# Fitting a Minibinder to a Histidine Triad Protein

A histidine lines this binding site, the middle one of the three that give the target its name: the histidine triad nucleotide-binding protein from Actinomycetes.

Target sequence: MTPGGRVRLHRRRRRRHLRVAPVPYDPCYPNTGGTVSADADCLFCKIAGGQIPADVVRESEHTLAFRDISPQAPTHVLVIPREHHRDVASLAAAAPGTLAELVREAAAVAAGEGIEAYRLVFNTGSEAGQSVFHVHGHVLGGRAMTWPPG

The starting design is a helical minibinder of 68 residues: RRSSSDDNRRIYRMLLRLYDRIMSGDDDDEELERELMRIAREVREKGVSSEIQFFFYAVMRLFRARRQ

Computed backbone of the complex, before any changes:
């Protein structure tokens, strides 16, 4: 029997420290719908935060543009919001100014690559090829682009 | 498209766990390398998405940087 009341405060701090180890399953995957930036389990949050290096080609106030490691065209650049938003519709609803900035940055990527023609593609949902649920626009160009698109 | 969303999700989780082990510094390099090579086989055999390929190569580069 230990009636010491001050022990309760130390247990609270110990609980906060212990929370660091168990990471909830990935805010990039469908069990999260929020707009909160959570960099614990999101690849693109880690890139935006500098925890994972990327070949950055442009930075702006709310966006980051970096080269895809497995390019599908001579120009293949990803443009992402720095804050975590699951898909482009969620970004448009939560931060329409950031979406506009992202589109302008995609055009600037194309200009910096010396190309006038490009596709800006946002995949939404796993059936459309989205595997990381943090908005990313694919800037694709430097070759003829065809139909069908997939 | 040959990869399933289940394969992409599973391999993403494997990469998250490996990333955490690399950054913690607690595991020995031989165990980390075995897991990296196991994931490499999955990435090659399953035809995963480009984002999962990106993550794999990012983790591989972080592992190599740790080994020096």
């Amino acid at each position: 029997m230990t009636p010491g009341g001050r022990v309760r405060l130390h247990r609270r701090r110990r609980r906060r420290h212990l929370r660091v180890a168990p990471v909830p399953y990935d805010p990039c995957y469908p069990n999260t719908g929020g707009t909160v930036s959570a960099d614990a389990d999101c690849l693109f949050c880690k890139i935006a935060g500098g925890q994972i290096p990327a070949d950055v080609v442009r930075e702006s106030e709310h966006t980051l543009a970096f080269r895809d490691i497995s390019p599908q065209a001579p120009t293949h650049v990803l443009v992402i919001p720095r804050e975590h938003h699951r898909d482009v519709a969620s970004l448009a609803a939560a931060a329409p100014g950031t979406l506009a900035e992202l589109v302008r940055e995609a055009a600037a990527v194309a200009a910096g690559e010396g190309i006038e023609a490009y596709r800006l593609v946002f995949n939404t949902g796993s059936e459309a090829g989205q595997s990381v649920f943090h908005v990313h626009g694919h800037v694709l160009g430097g070759r003829a682009m065809t139909w069908p698109p997939g | 498209r040959r990869s399933s969303s289940d394969d992409n999700r599973r391999i993403y989780r494997m990469l998250l766990r490996l990333y955490d082990r690399i950054m913690s510094g607690d595991d020995d390099d031989e165990e980390l390398e075995r897991e990296l090579m196991r994931i490499a086989r999955e990435v090659r055999e399953k035809g995963v998405s480009s984002e999962i390929q990106f993550f794999f190569y990012a983790v591989m580069r972080l592992f190599r940087a740790r080994r020096q």

No binder here has been made or assayed, and all structures and outcomes are computed. Each trial makes swaps in the template, meaning the best design so far, and is compared with it.

## Helix 1 and the target's Asp41 and Leu43

Does a variant with Y12G and D20H bind better or worse than the template? Far worse, by prediction. The binder's Tyr12 packs against the target's Leu43 and hydrogen-bonds to the backbone of Asp41 and Leu43, while binder Asp20 has no lasting contact. The variant cannot be placed reliably, plausibly because glycine removes the whole side chain and loosens the helix.

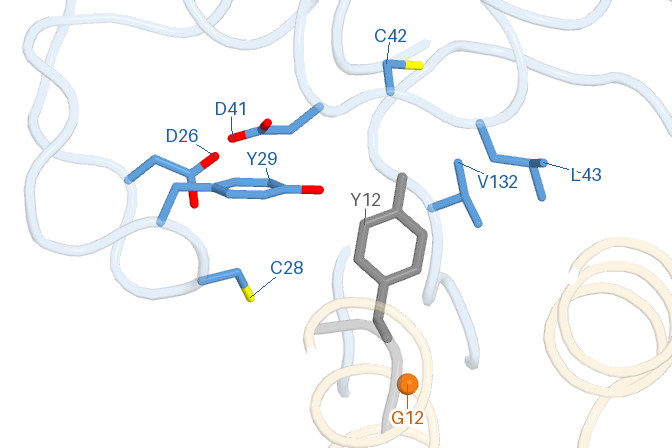
Y12G near target Asp41 and Leu43, with the old side chain in gray, the new in orange and target residues in blue. Each close-up shows one of several predicted models, with close polar atoms joined by dashes; the text goes by what most predictions agree on, which may be fewer bonds.

Gain, loss or no change from S5P and Y12F? A large predicted loss. The binder shifts, bringing Pro5 against target Ser126. Phe12 rests on target Pro27 and Leu43, but without a hydroxyl it loses both backbone hydrogen bonds, which is the likely cost.

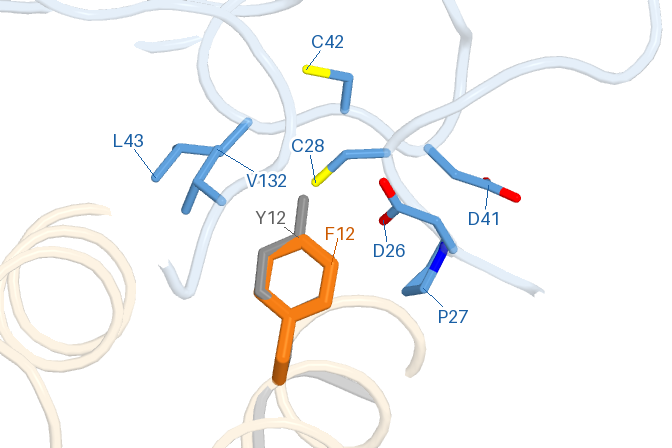
Y12F with target Pro27, Asp41 and Leu43.

Are Y12Q and L16A enhancing, neutral or detrimental? Detrimental to modelled affinity. Gln12 keeps the hydrogen bond to target Leu43 but loses the packing, and Ala16 touches target Asp41 as leucine does. The binder moves, and its Asn8 and Glu51 lose their bonds to target Ser131 and His136. A polar group without the ring seems insufficient.

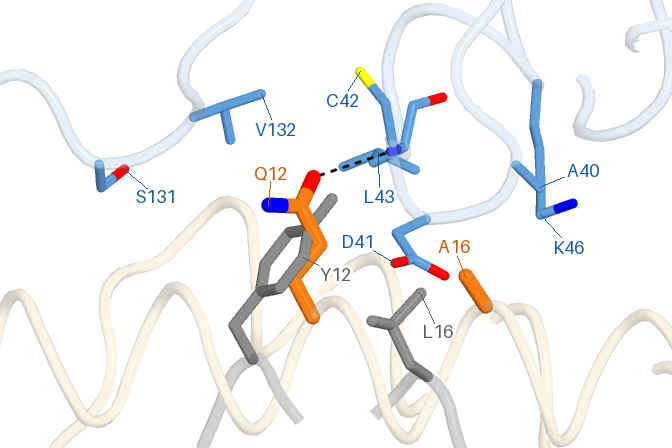
Y12Q and L16A near target Asp41, Leu43 and Lys46.

With R13Q and L16E, would binding suffer? Yes, it is expected to. Binder position 13 has no stable contact before or after. Glu16 replaces a neutral side chain against target Asp41 with a second negative charge, so repulsion is the probable cause.

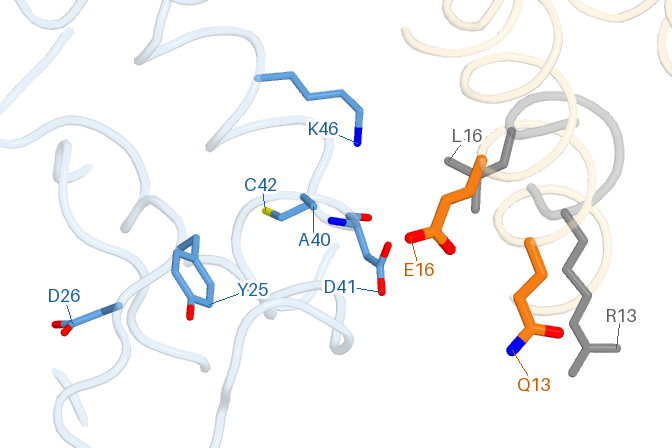
L16E and R13Q near target Asp26, Asp41 and Lys46.

Is binding impaired by Y12F and Y19F? Yes, severely in the prediction, which finds no dependable pose. Both binder tyrosines lose their hydroxyls. Tyr19 only packs against target Lys46 and Ile52, so suspicion falls more on the hydrogen-bonding Tyr12.

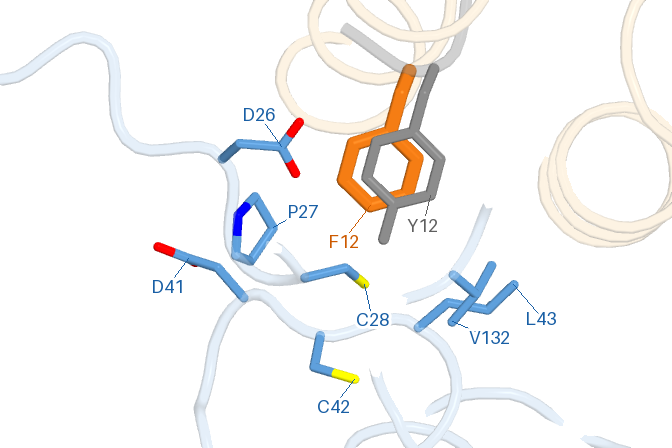
Y12F beside target Asp41, Cys42 and Leu43.

## Helix 3 and the edges of the site

Would you expect I52L and Y57Q to destabilise the complex? Yes, it is likely destabilised. Binder residue 52 only grazes target Ser131 in either form. Gln57 still meets target Ile69 in a shifted pose, but an amide probably covers that hydrophobic side chain less well than a ring.

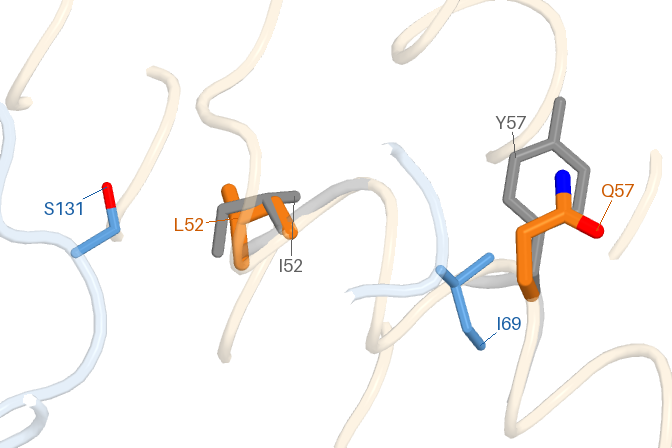
Y57Q and I52L with target Ile69 and Ser131, the old binder laid onto the new pose.

Would N8D with E51K bind better or worse? Predicted binding drops sharply, and the pose is uncertain. In the template, Asn8 hydrogen-bonds to target Ser131, while Glu51 bonds to His136 and packs against it and Val132. Lysine reverses the charge and cannot accept a hydrogen bond, which may explain the drop.

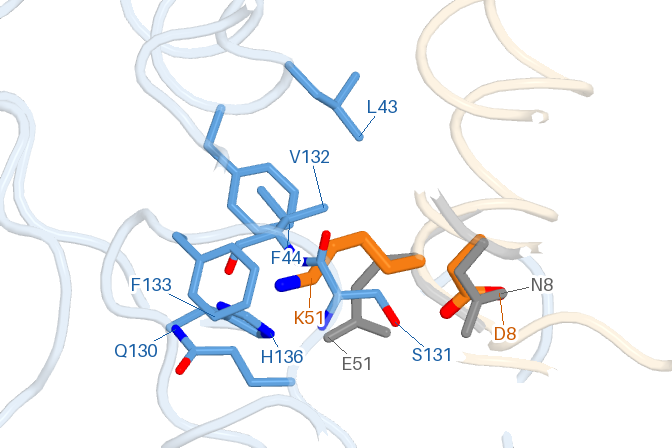
E51K and N8D near target Ser131, Val132 and His136, the variant laid onto the earlier design's pose.

Do L16T and A58Y bring a gain or a loss? A large computed loss. Thr16 stays against target Asp41, while Tyr58 reaches target Ile52 and Pro53, where alanine makes little contact. Its bulk may force the shift that follows, separating binder Asn8 from target Ser131 and binder Phe54 from target Phe66.

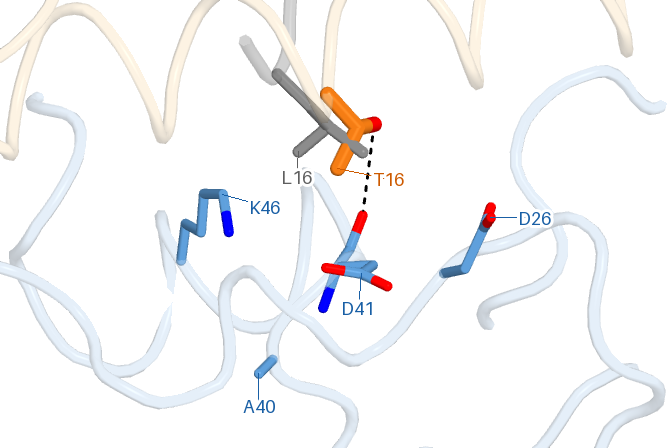
L16T near target Ala40, Asp41 and Lys46.

How would you classify S49Y and L62F? As strongly detrimental to predicted affinity. Binder Ser49, in the loop before helix 3, hydrogen-bonds to target Ser131, whereas tyrosine only leans on it. Phe62, like leucine, merely brushes target Gln51 and Ile52. The binder docks differently, perhaps to accommodate the added bulk.

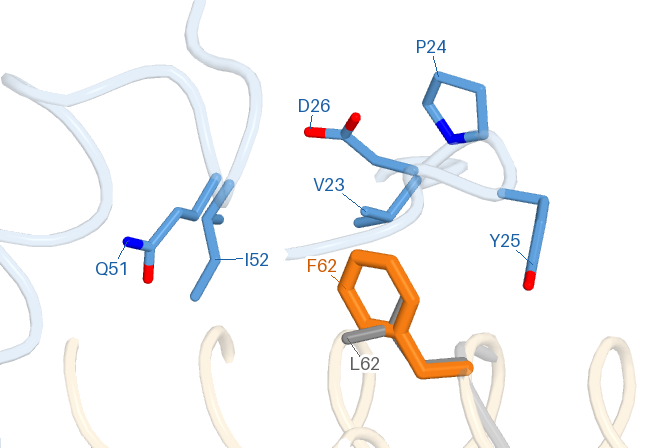
L62F near target Gln51 and Ile52, the old binder laid onto the new pose.

Would binding suffer from R1Q and R66K? No, it is expected to hold about steady. Neither binder position makes lasting contact before or after, though a shift brings binder Leu62 onto target Pro53.

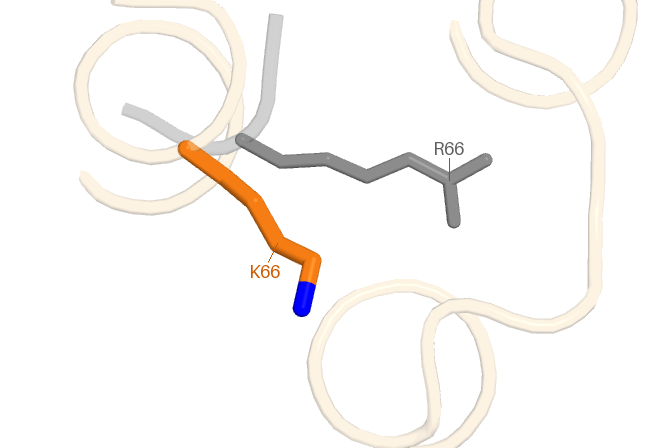
R66K, with no target residue close enough to be drawn.

## Contacts from Lys46 to His136 of the target

Do Y19E and D20Y impair binding? Yes, in the model they do. The pose shifts, and Glu19 forms a salt bridge with target Lys46 but gives up tyrosine's packing on Ile52. Tyr20 finds no partner. The charge pair apparently does not repay the lost ring.

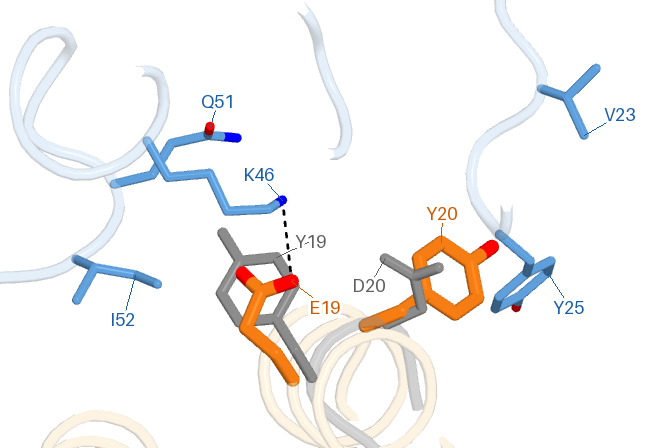
Y19E and D20Y near target Lys46, Gln51 and Ile52.

Are E51T and F54L likely to destabilise the complex? Yes, greatly, by prediction. Binder Phe54 nestles among target Leu43, Ile47, Phe66, Asp68 and Ile69, and leucine reaches only Leu43 and Ile69. Thr51 trades target His136 and Val132 for Phe44 and Ser131. The binder shifts, and either swap could be responsible.

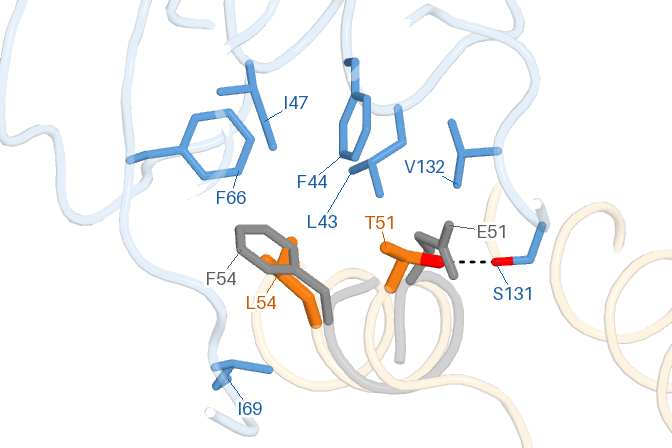
E51T and F54L with target Leu43, Phe44, Phe66, Ile69 and Ser131.

Is a variant with R13Q and F55Y better or worse? Worse; expected binding drops. Gln13 just skims target Tyr29. Binder Phe55 touches target Leu43 and Ile52, while tyrosine keeps only Leu43. Its hydroxyl may suit this hydrophobic patch poorly, even though binder Glu51 gains hydrogen bonds.

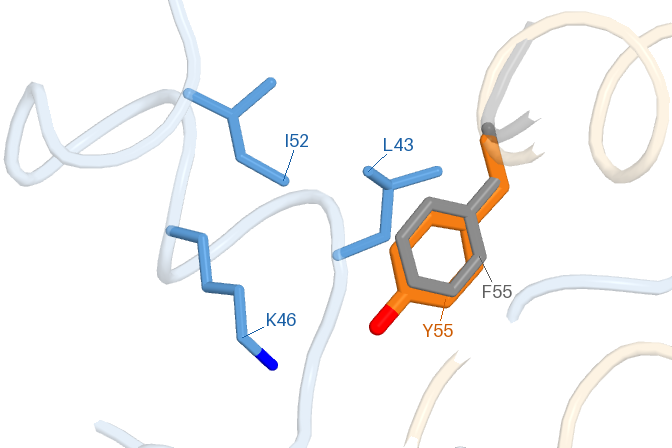
F55Y with target Leu43, Lys46 and Ile52.

Gain, loss or no change from D20N and E51K? A large predicted loss, with no trustworthy pose. Binder Asp20 has no regular contact to lose. A second such result with Lys51 suggests that lysine is a poor partner for target His136.

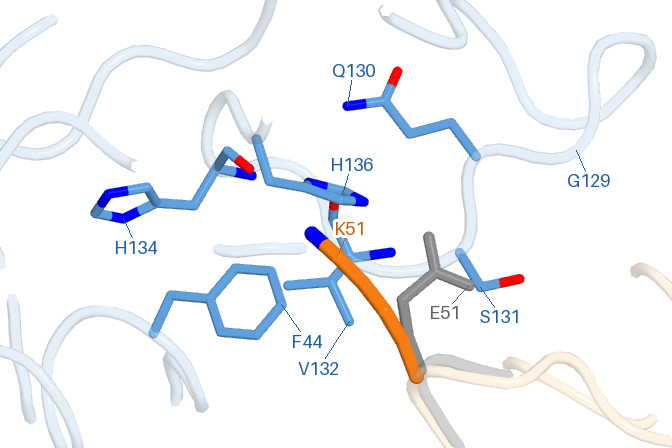
E51K near target Ser131, Val132 and His136, the variant laid onto the earlier design's pose.

What effect do L16S and F55L have on affinity? An enhancing one, by prediction, and this variant becomes the template. Ser16 leaves target Asp41, and Leu55 keeps Leu43 while exchanging Ile52 for Phe44. As the binder shifts, its Tyr12 gains packing on target Cys28 and Val132, and its Tyr19 on Leu43. The hydrogen bonds from Asn8 to Ser131 and from Tyr12 to Asp41 are lost. The smaller side chains may let the helices settle more snugly, but neither swap can be credited alone.

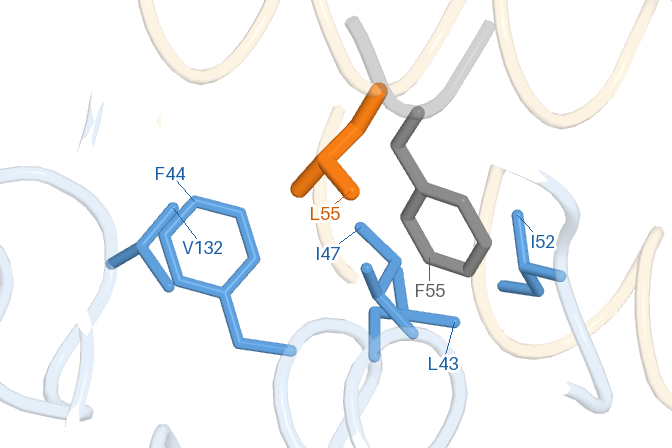
F55L among target Leu43, Phe44, Ile52 and Val132.

If Y19F and E51P were made, would binding suffer? Yes, heavily in the model. Phe19 keeps the old packing and adds target Gln51. Pro51 still touches target His136 and His138, but loses glutamate's hydrogen bonds to Ser131 and His136, the likelier cause. Binder Tyr12 also loses the bond it makes to target Asp26 in this template.

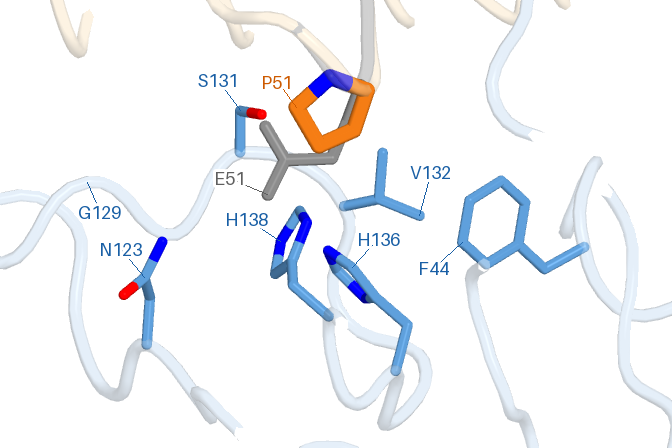
E51P with target Ser131, His136 and His138.

Is binding impaired by S50D and E51D? Not at all; predicted binding is enhanced, and both swaps enter the template. Asp51 keeps the hydrogen bond to target His136 and bonds to the backbone of Ser131 and Val132, where a shorter carboxylate seems to fit well. Binder Asn8 regains Ser131, and Leu55 reaches target Val132. Asp50 sits near the like-charged target Asp68, so the contacts do not show that it helps.

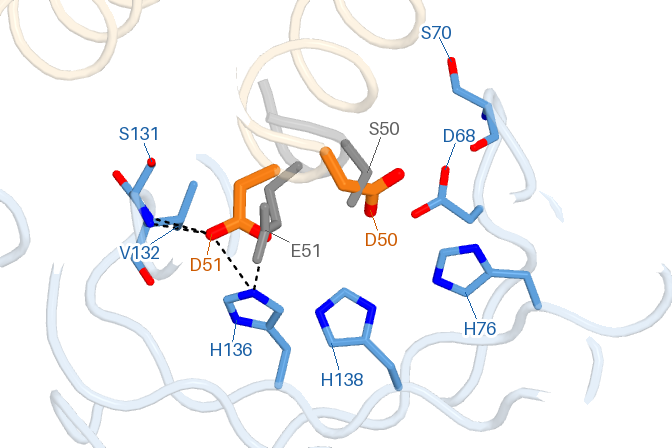
E51D and S50D with target Asp68, Ser131, Val132 and His136.

## The whole interface

The best design carries L16S, S50D, E51D and F55L. It is predicted to bind far better than the start, with a confidently modelled interface.

Final sequence: RRSSSDDNRRIYRMLSRLYDRIMSGDDDDEELERELMRIAREVREKGVSDDIQFLFYAVMRLFRARRQ

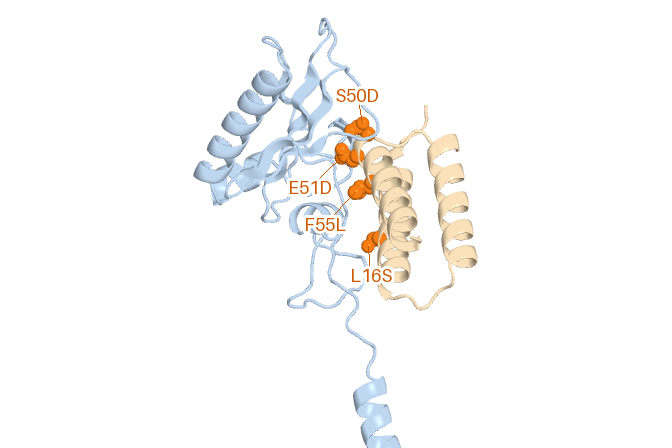
The final complex, with the target pale blue, the binder pale orange and side chains that differ from the start as orange spheres.

What does this target want from a binder? Because the swaps come in pairs, preferences at single positions are inferences. The predictions favor tyrosine at binder position 12, with its ring on target Leu43 and Val132 and hydrogen bonds to Asp26 and the Leu43 backbone. At position 51 they favor a carboxylate, best of all aspartate, facing target His136 and the backbone of Ser131 and Val132. Binder Asn8 and Ser49 add small polar partners for Ser131.

For the hydrophobic contacts, the predictions favor binder Phe54 against target Ile47, Phe66 and Ile69, Leu55 against Leu43 and Phe44, and tyrosines at 19 and 57. Serine at binder position 16 accompanies Leu55. They disfavor any tried replacement of Tyr12, glutamate at 16, lysine, proline or threonine at 51, and new aromatic bulk at 49, 58 or 62.